Student: Which surface does this nanobody cover on its target, a RelE/ParE family type II toxin from DPANN archaea?

Target: MKIIYTEQSLETLQKMDNSARKIFIKRIEKLATIPQGRHLKFGLPFNVEEVTKQGRIVYLTKEETLYIIRCFATHKEYEKWYKSYK

Starting nanobody: QVQLQESGGGLVQAGGSLRLSCAASGSTSGIVYMGWYRQAPGKEREQVAGISDRDETYYADSVKGRFTISRDNDTVYLQMNSLKPEDTAVYYCAAYDLNTDVTVSLDRYWGQGTQVTVSS

A model of the two together, with the target as the first chain:
């Protein structure tokens, strides 16, 4: 699958330390190779992938393209975004 | 880029039914989800129901079995049956649009809201 990043997702990846960034990039490449899950888990218009115990990738697919919407190094930042988003 | 037009609200007796509609217009090809939220006075807004561009559906526990969401192209409907006074609220349509024009973003749009009042 083609992979496209939002500006916000790129910004957070750039701010991560090298080891965390490598883990996120590897998981994103893996996501691009597997069939897409459901969009509406918990009534959300996107999917969430756990990367590490704390990390989260917010993504969705459309027309054979994987869109990386947001990346969070910590669950706390994901929860803040998730709550303000709903 | 997306405009939402709501209709179908009103006053109804408990046990009655209403059908809400939300028509999307403008640049609608990127819409990945449409749904309904509601807000009663003094309460936080809550999600009621939603439907994806793949016709996957979601319902809040409080409305399961009573409300049905459906989609016809860019128009979404909420059939509300067995209405209760607790369903009284302003109902808002929302749409999530995956915008790929200049930069990629997931944008949320809101309708103006329609009042639903259920009398006992």
């Amino acid at each position: 699958m083609k992979i496209i990043y939002t500006e916000q997702s790129l910004e957070t990846l750039q701010k991560m330390d090298n080891s965390a960034r490598k883990i996120f990039i590897k998981r994103i490449e893996k996501l691009a190779t597997i069939p897409q899950g459901r969009h509406l888990k918990f009534g959300l218009p996107f999917n969430v992938e756990e990367v590490t115990k704390q990390g989260r990738i917010v993504y969705l697919t459309k027309e054979e393209t994987l869109y990386i919407i947001r990346c969070f190094a910590t669950h706390k930042e994901y929860e803040k975004w998730y709550k303000s988003y709903k | 880029q997306v405009q939402l037009q709501e209709s179908g609200g009103g006053l109804v007796q408990a046990g009655g039914s209403l059908r809400l509609s939300c028509a999307a217009s403008g640049s609608t090809s990127g819409i990945v989800y449409m749904g309904w939220y509601r807000q009663a006075p003094g309460k936080e807004r809550e999600q009621v129901a939603g439907i994806s561009d793949r016709d996957e559906t979601y319902y809040a526990d409080s409305v399961k079995g009573r409300f049905t969401i459906s989609r016809d192209n860019d128009t979404v409907y909420l059939q509300m049956n067995s209405l209760k006074p607790e369903d009284t609220a302003v109902y808002y349509c929302a749409a999530y649009d995956l915008n790929t024009d200049v930069t990629v973003s997931l944008d949320r749009y809101w309708g103006q809201g329609t009042q639903v009042t259920v009398s006992s």

Tutor: It covers strand residues including the target's I4, L60, K62 and Y67, the loop from R38 to F46, and patches around E7 and Y85. Numbering is sequential along each chain, with no antibody scheme. All structures and binding effects here are model predictions, which experiments might not bear out.

Student: What does the first round's substitution, T103R in CDR3, do?

Tutor: Predicted binding is essentially unchanged. Threonine only grazes the target's E7, while arginine packs against it and forms a salt bridge, to no evident benefit. We keep the starting design.

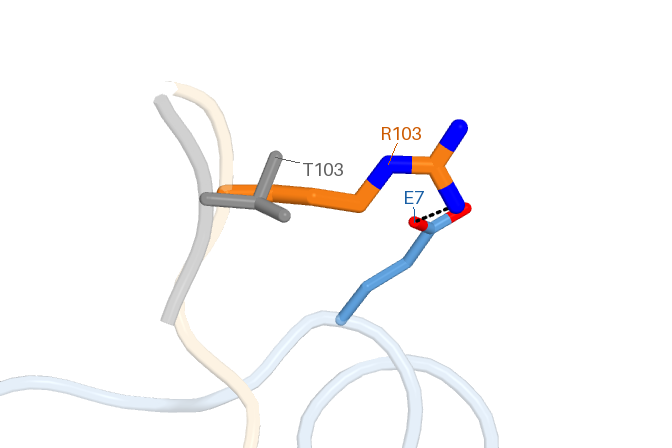
T103R beside the target's E7, with the old side chain gray, the new one orange and target residues blue. These views use one predicted model apiece and draw its polar contacts as dashes; only those that persist from model to model count as bonds in the text.

Student: And G50P in CDR2?

Tutor: Predicted binding stays about level. Glycine brushes the target's L40, and proline rests against G43 instead. The rigid ring seems tolerated, but is not kept.

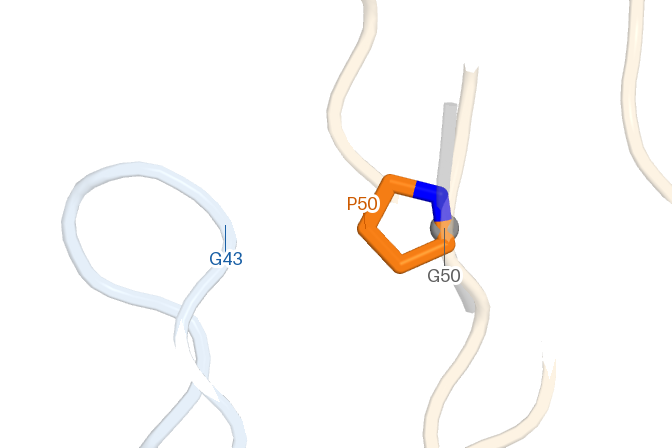
G50P with the target's G43.

Student: What about V32Q and Y33F in CDR1, with Y96R in CDR3?

Tutor: Predicted binding is greatly reduced, and no reliable pose emerges. The binder's Y33 and Y96 originally both lie against the target's P45. A charge may suit that nonpolar spot poorly, but the three substitutions cannot be separated.

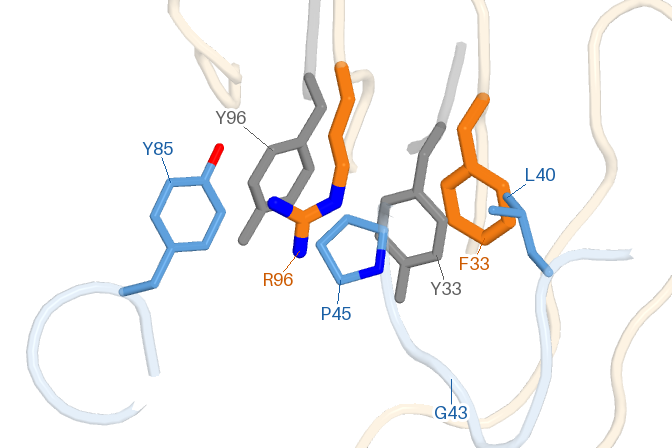
Y96R and Y33F with the target's L40, G43, P45 and Y85.

Student: Next, Y33W, R54D in CDR2 and D101E in CDR3?

Tutor: Predicted binding is about the same. Tryptophan keeps the packing on the target's L40 and P45 and adds a hydrogen bond to the G43 backbone. Aspartate loses arginine's hydrogen bonds to the target's T61, and position 101 makes no lasting contact either way. Gains and losses may cancel.

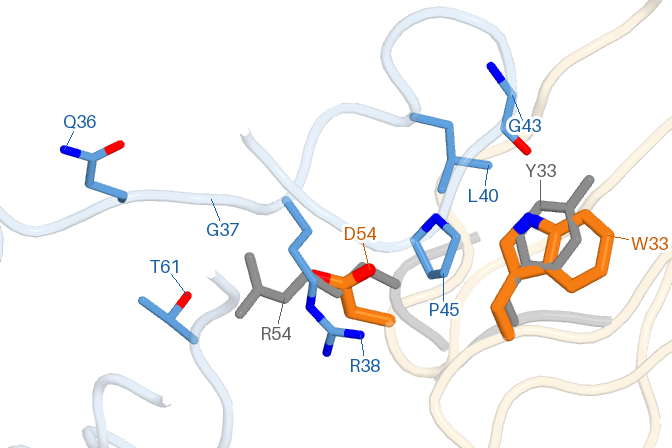
Y33W and R54D with target residues including R38, G43, P45 and T61.

Student: How about Y33F with S52M and D53N in CDR2?

Tutor: This is expected to be a weaker binder. Phenylalanine and methionine both touch the target's L40 and P45, but neutral asparagine gives up the salt bridge to K62, and neighboring contacts go too. No single cause is isolated.

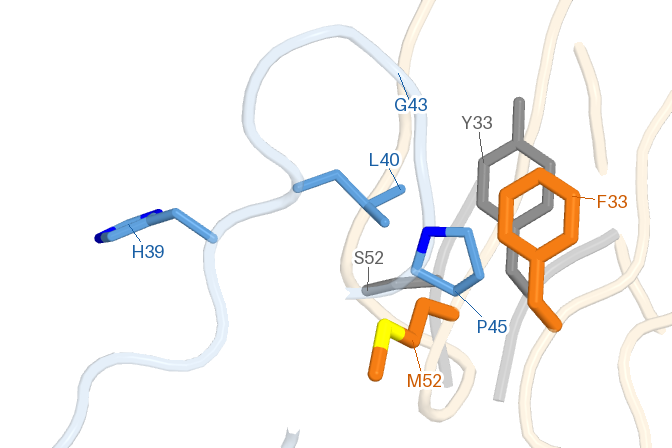
Y33F and S52M with the target's H39, L40, G43 and P45.

Student: T57R, also in CDR2?

Tutor: Predicted binding hardly moves. Both side chains only skim the target's L40, so the new charge seems to find no partner.

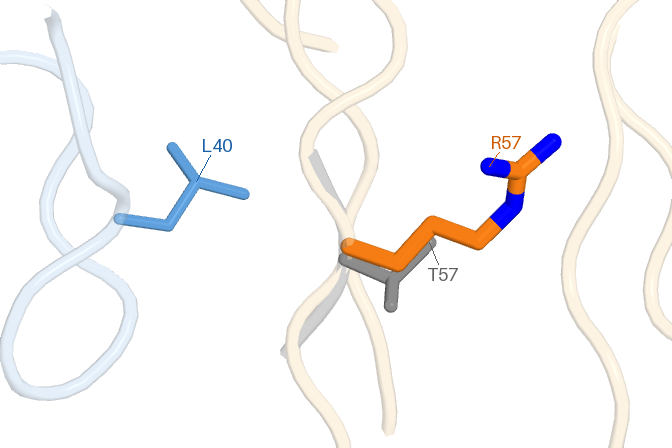
T57R near the target's L40.

Student: And R54Y?

Tutor: Predicted binding is effectively unchanged. Arginine's hydrogen bonds to the target's T61 give way to tyrosine packing on R38, suggesting that those bonds are replaceable.

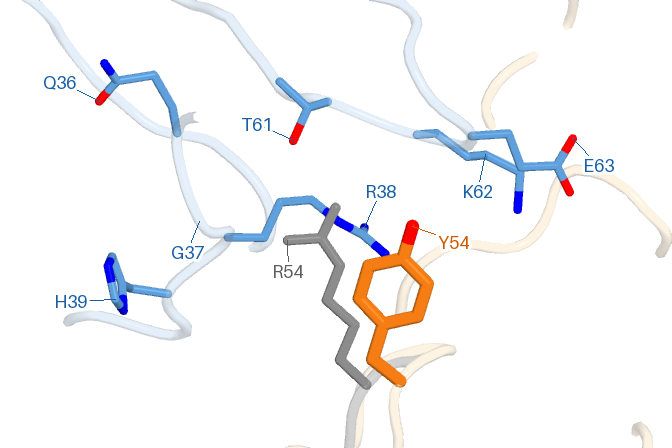
R54Y with target residues including R38, T61 and K62.

Student: What follows from D53E, Y96E and, in CDR3, L98Y?

Tutor: A far weaker binder is expected, with no dependable pose. The original residues meet the target's K62, P45, Y85 and Y67. Position 96 again receives a charge, a plausible problem, though either accompanying substitution could contribute.

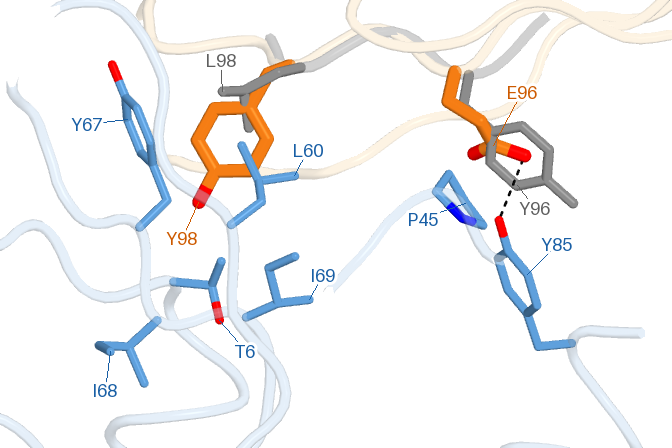
L98Y and Y96E with target residues including P45, L60, Y67 and Y85.

Student: I51F in CDR2?

Tutor: Predicted binding is much as before. Either residue makes only glancing contact with the target's L40. The binder's D53 loses its salt bridge to K62 while its S29 backbone gains a hydrogen bond there, perhaps compensating.

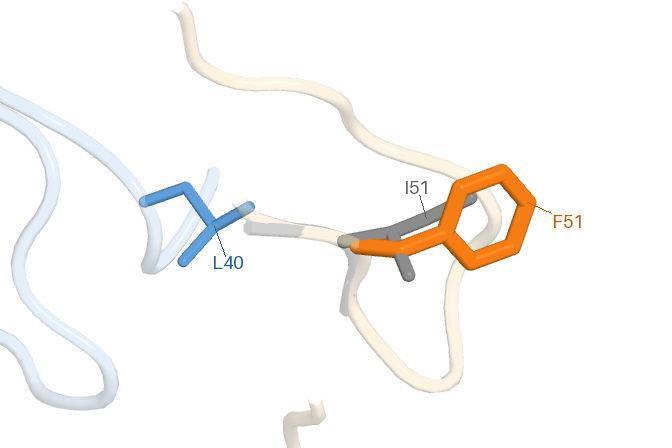
I51F near the target's L40.

Student: And T103N?

Tutor: Predicted binding is again unchanged. Asparagine sits against the target's E7 more fully than threonine, yet that contact alone seems to add little. The starting sequence remains the best design so far.

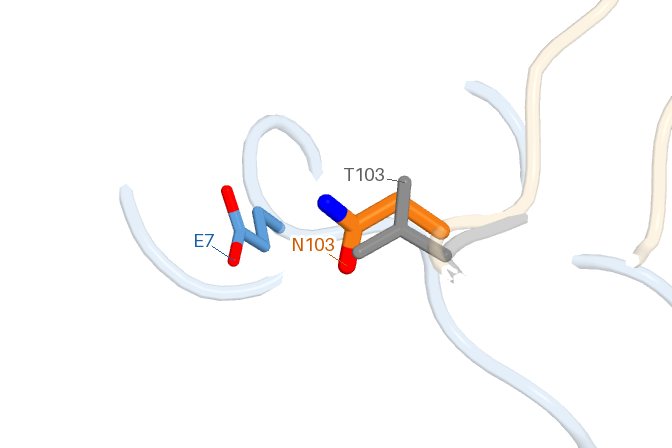
T103N beside the target's E7.

Student: What about Y96L, V102G and T103R together in CDR3?

Tutor: Predicted binding is greatly improved, and all three carry forward. Leucine retains the packing on the target's P45 and Y85, arginine pairs with E7, and glycine, like the valine before it, has no steady contact. The binder's V104 gains a backbone-to-backbone hydrogen bond with E7, its L106 backbone bonds to Q8, and its Y33 reaches L44. A smaller residue at 96 and a flexible glycine may let the loop settle differently. T103R made no difference alone, and this round cannot apportion the credit.

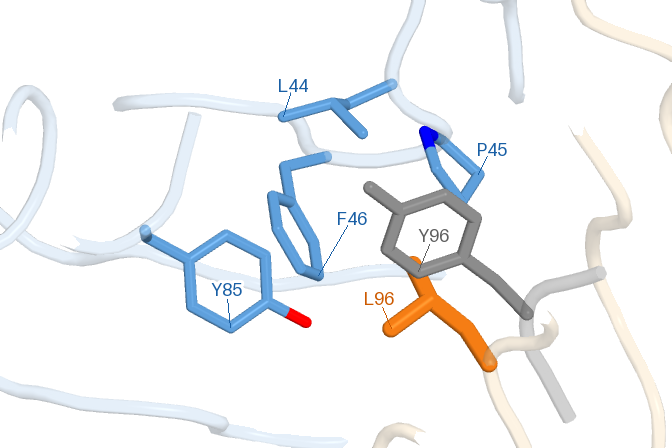
Y96L with the target's L44, P45, F46 and Y85.

Student: From that design, what do V32W, S52W and, in CDR3, S105L do?

Tutor: Predicted binding is sharply reduced. All three gain contacts: W32 with the target's F46 and L60, W52 with R38, L40 and P45, and L105 with E7. However, the binder's Y33 loses L40 and L44, and D53 loses its salt bridge to K62. The added bulk may displace better interactions.

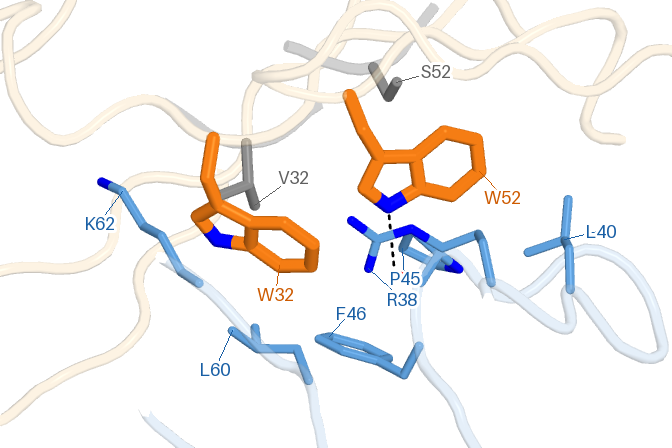
V32W and S52W with the target's R38, L40, P45, F46, L60 and K62.

Student: Then Y33F with V104L and R108A in CDR3?

Tutor: This is expected to be a much weaker binder. Phenylalanine misses the target's L44, leucine loses valine's packing on Y67, and alanine cannot replace arginine's packing and hydrogen bond at Y85. Any of these losses could matter.

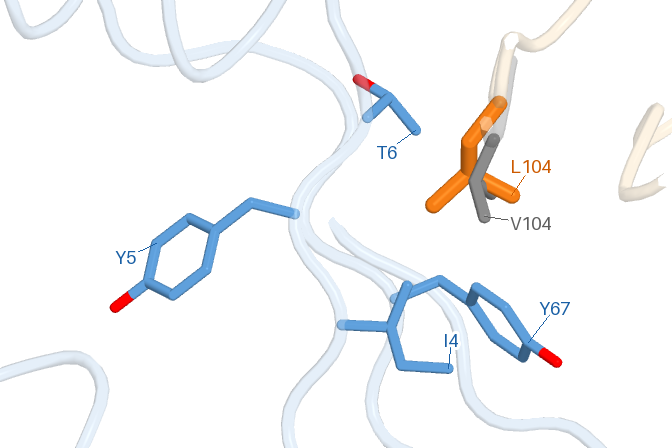
V104L with the target's I4, Y5, T6 and Y67.

Student: L96F on its own?

Tutor: Predicted binding is reduced. Phenylalanine touches the target's P45 and Y85 just as leucine does, but the binder's Y33 loses L44. This suggests that an aromatic ring fits here less well than leucine.

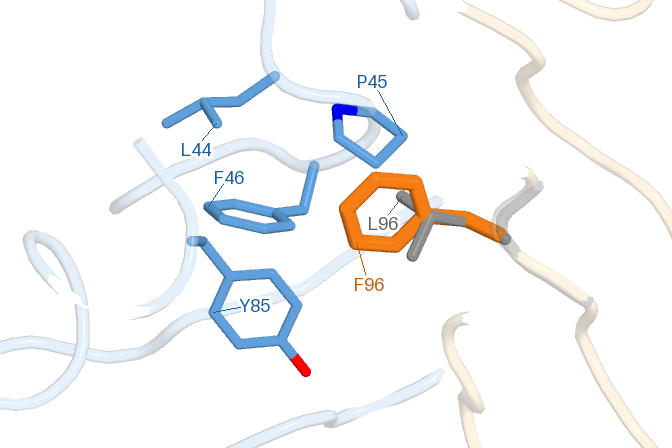
L96F with the target's L44, P45, F46 and Y85.

Student: And Y33P?

Tutor: Predicted binding is heavily reduced. Tyrosine lies against the target's L40, L44 and P45, whereas proline scarcely reaches P45. The pose shifts, breaking the binder's D53 salt bridge and V104 backbone bond. Losing the large ring, or constraining the backbone, probably unseats the nanobody.

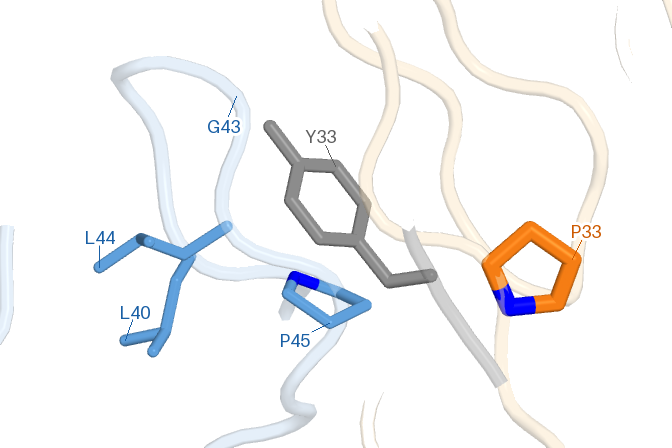
Y33P with the target's L40, G43, L44 and P45.

Student: What about L96Y, G102Y and R108K?

Tutor: A far weaker binder is expected. Y96 still meets the target's P45 and Y85, K108 bonds to the Y85 and K86 backbone, and Y102 finds no steady partner. But the backbone bonds to E7 and Q8 vanish, as does the binder's Y33 contact with L44. With R103 still present, this hints that the earlier gain relies on position 96, 102 or both, though R108K confounds the comparison.

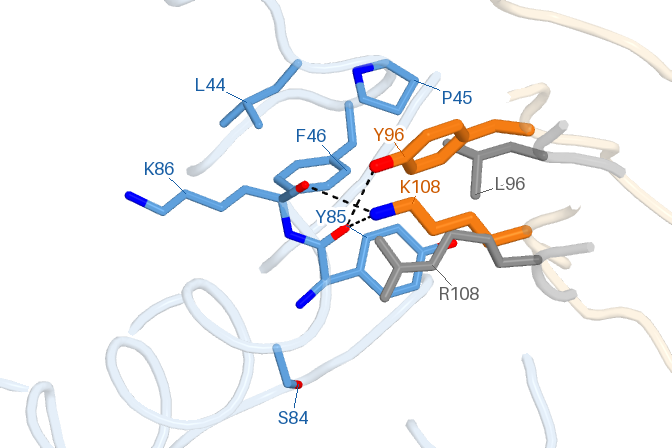
L96Y and R108K with target residues including P45, Y85 and K86.

Student: Y33W by itself?

Tutor: Predicted binding is improved, making this the best design so far. Tryptophan gives up the target's L40, keeps L44 and P45, and hydrogen bonds to the G43 backbone, presumably through its ring NH. The binder's S29 backbone also gains a bond to K62. In round four, the accompanying substitutions or the different CDR3 may have masked this benefit.

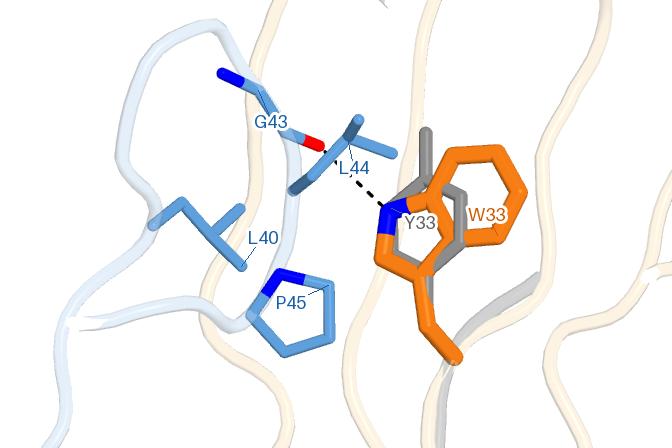
Y33W with the target's L40, G43, L44 and P45.

Student: And V32D?

Tutor: Predicted binding is greatly reduced. Valine lightly touches the target's R38, P45, L60 and K62. Aspartate forms a salt bridge with K62, but the binder loses S29's bond to that lysine and R54's to the T61 backbone. A charge beside nonpolar residues may also pay for shedding water.

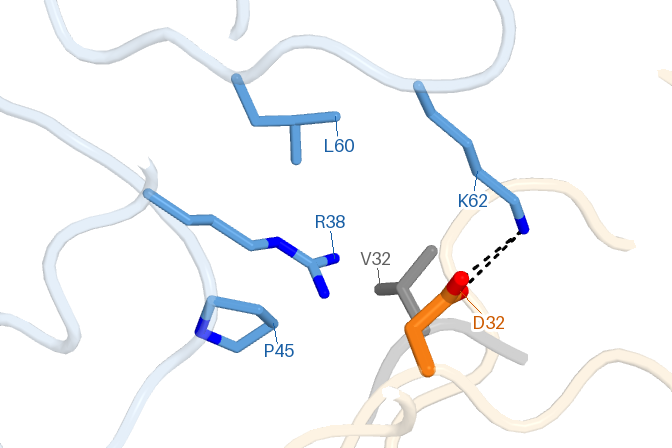
V32D with the target's R38, P45, L60 and K62.

Student: Which design comes out best overall?

Tutor: The one carrying Y33W, Y96L, V102G and T103R. It is expected to be a far stronger binder than the start, and its modelled interface is confident.

Final nanobody: QVQLQESGGGLVQAGGSLRLSCAASGSTSGIVWMGWYRQAPGKEREQVAGISDRDETYYADSVKGRFTISRDNDTVYLQMNSLKPEDTAVYYCAALDLNTDGRVSLDRYWGQGTQVTVSS

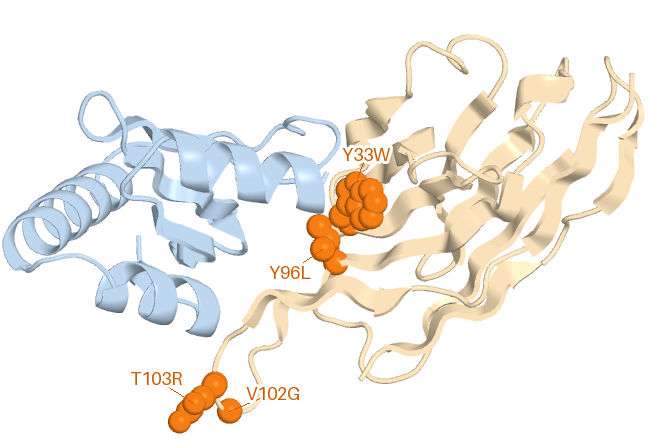
The final complex, with the target pale blue, the binder pale orange and side chains that differ from the start as orange spheres.

Student: So what does this target want from a binder?

Tutor: The predictions favor nonpolar packing around the target's P45: at binder position 33, a large ring that can also bond to the G43 backbone, and at 96, leucine over an aromatic. They favor a CDR3 whose backbone bonds to the target's E7 and Q8, with V104 and L106 covering the strands, as seen when L96, G102 and R103 come together. The best design also keeps D53 paired with the target's R38 and K62, and R108 against Y85, although neither is tested alone.

The predictions argue against proline at binder position 33 and aspartate at 32. Less certainly, they disfavor charge at 96 and combined bulk at 32 and 52. An extra contact or salt bridge is no assurance of better predicted binding, especially when it disturbs those already in place.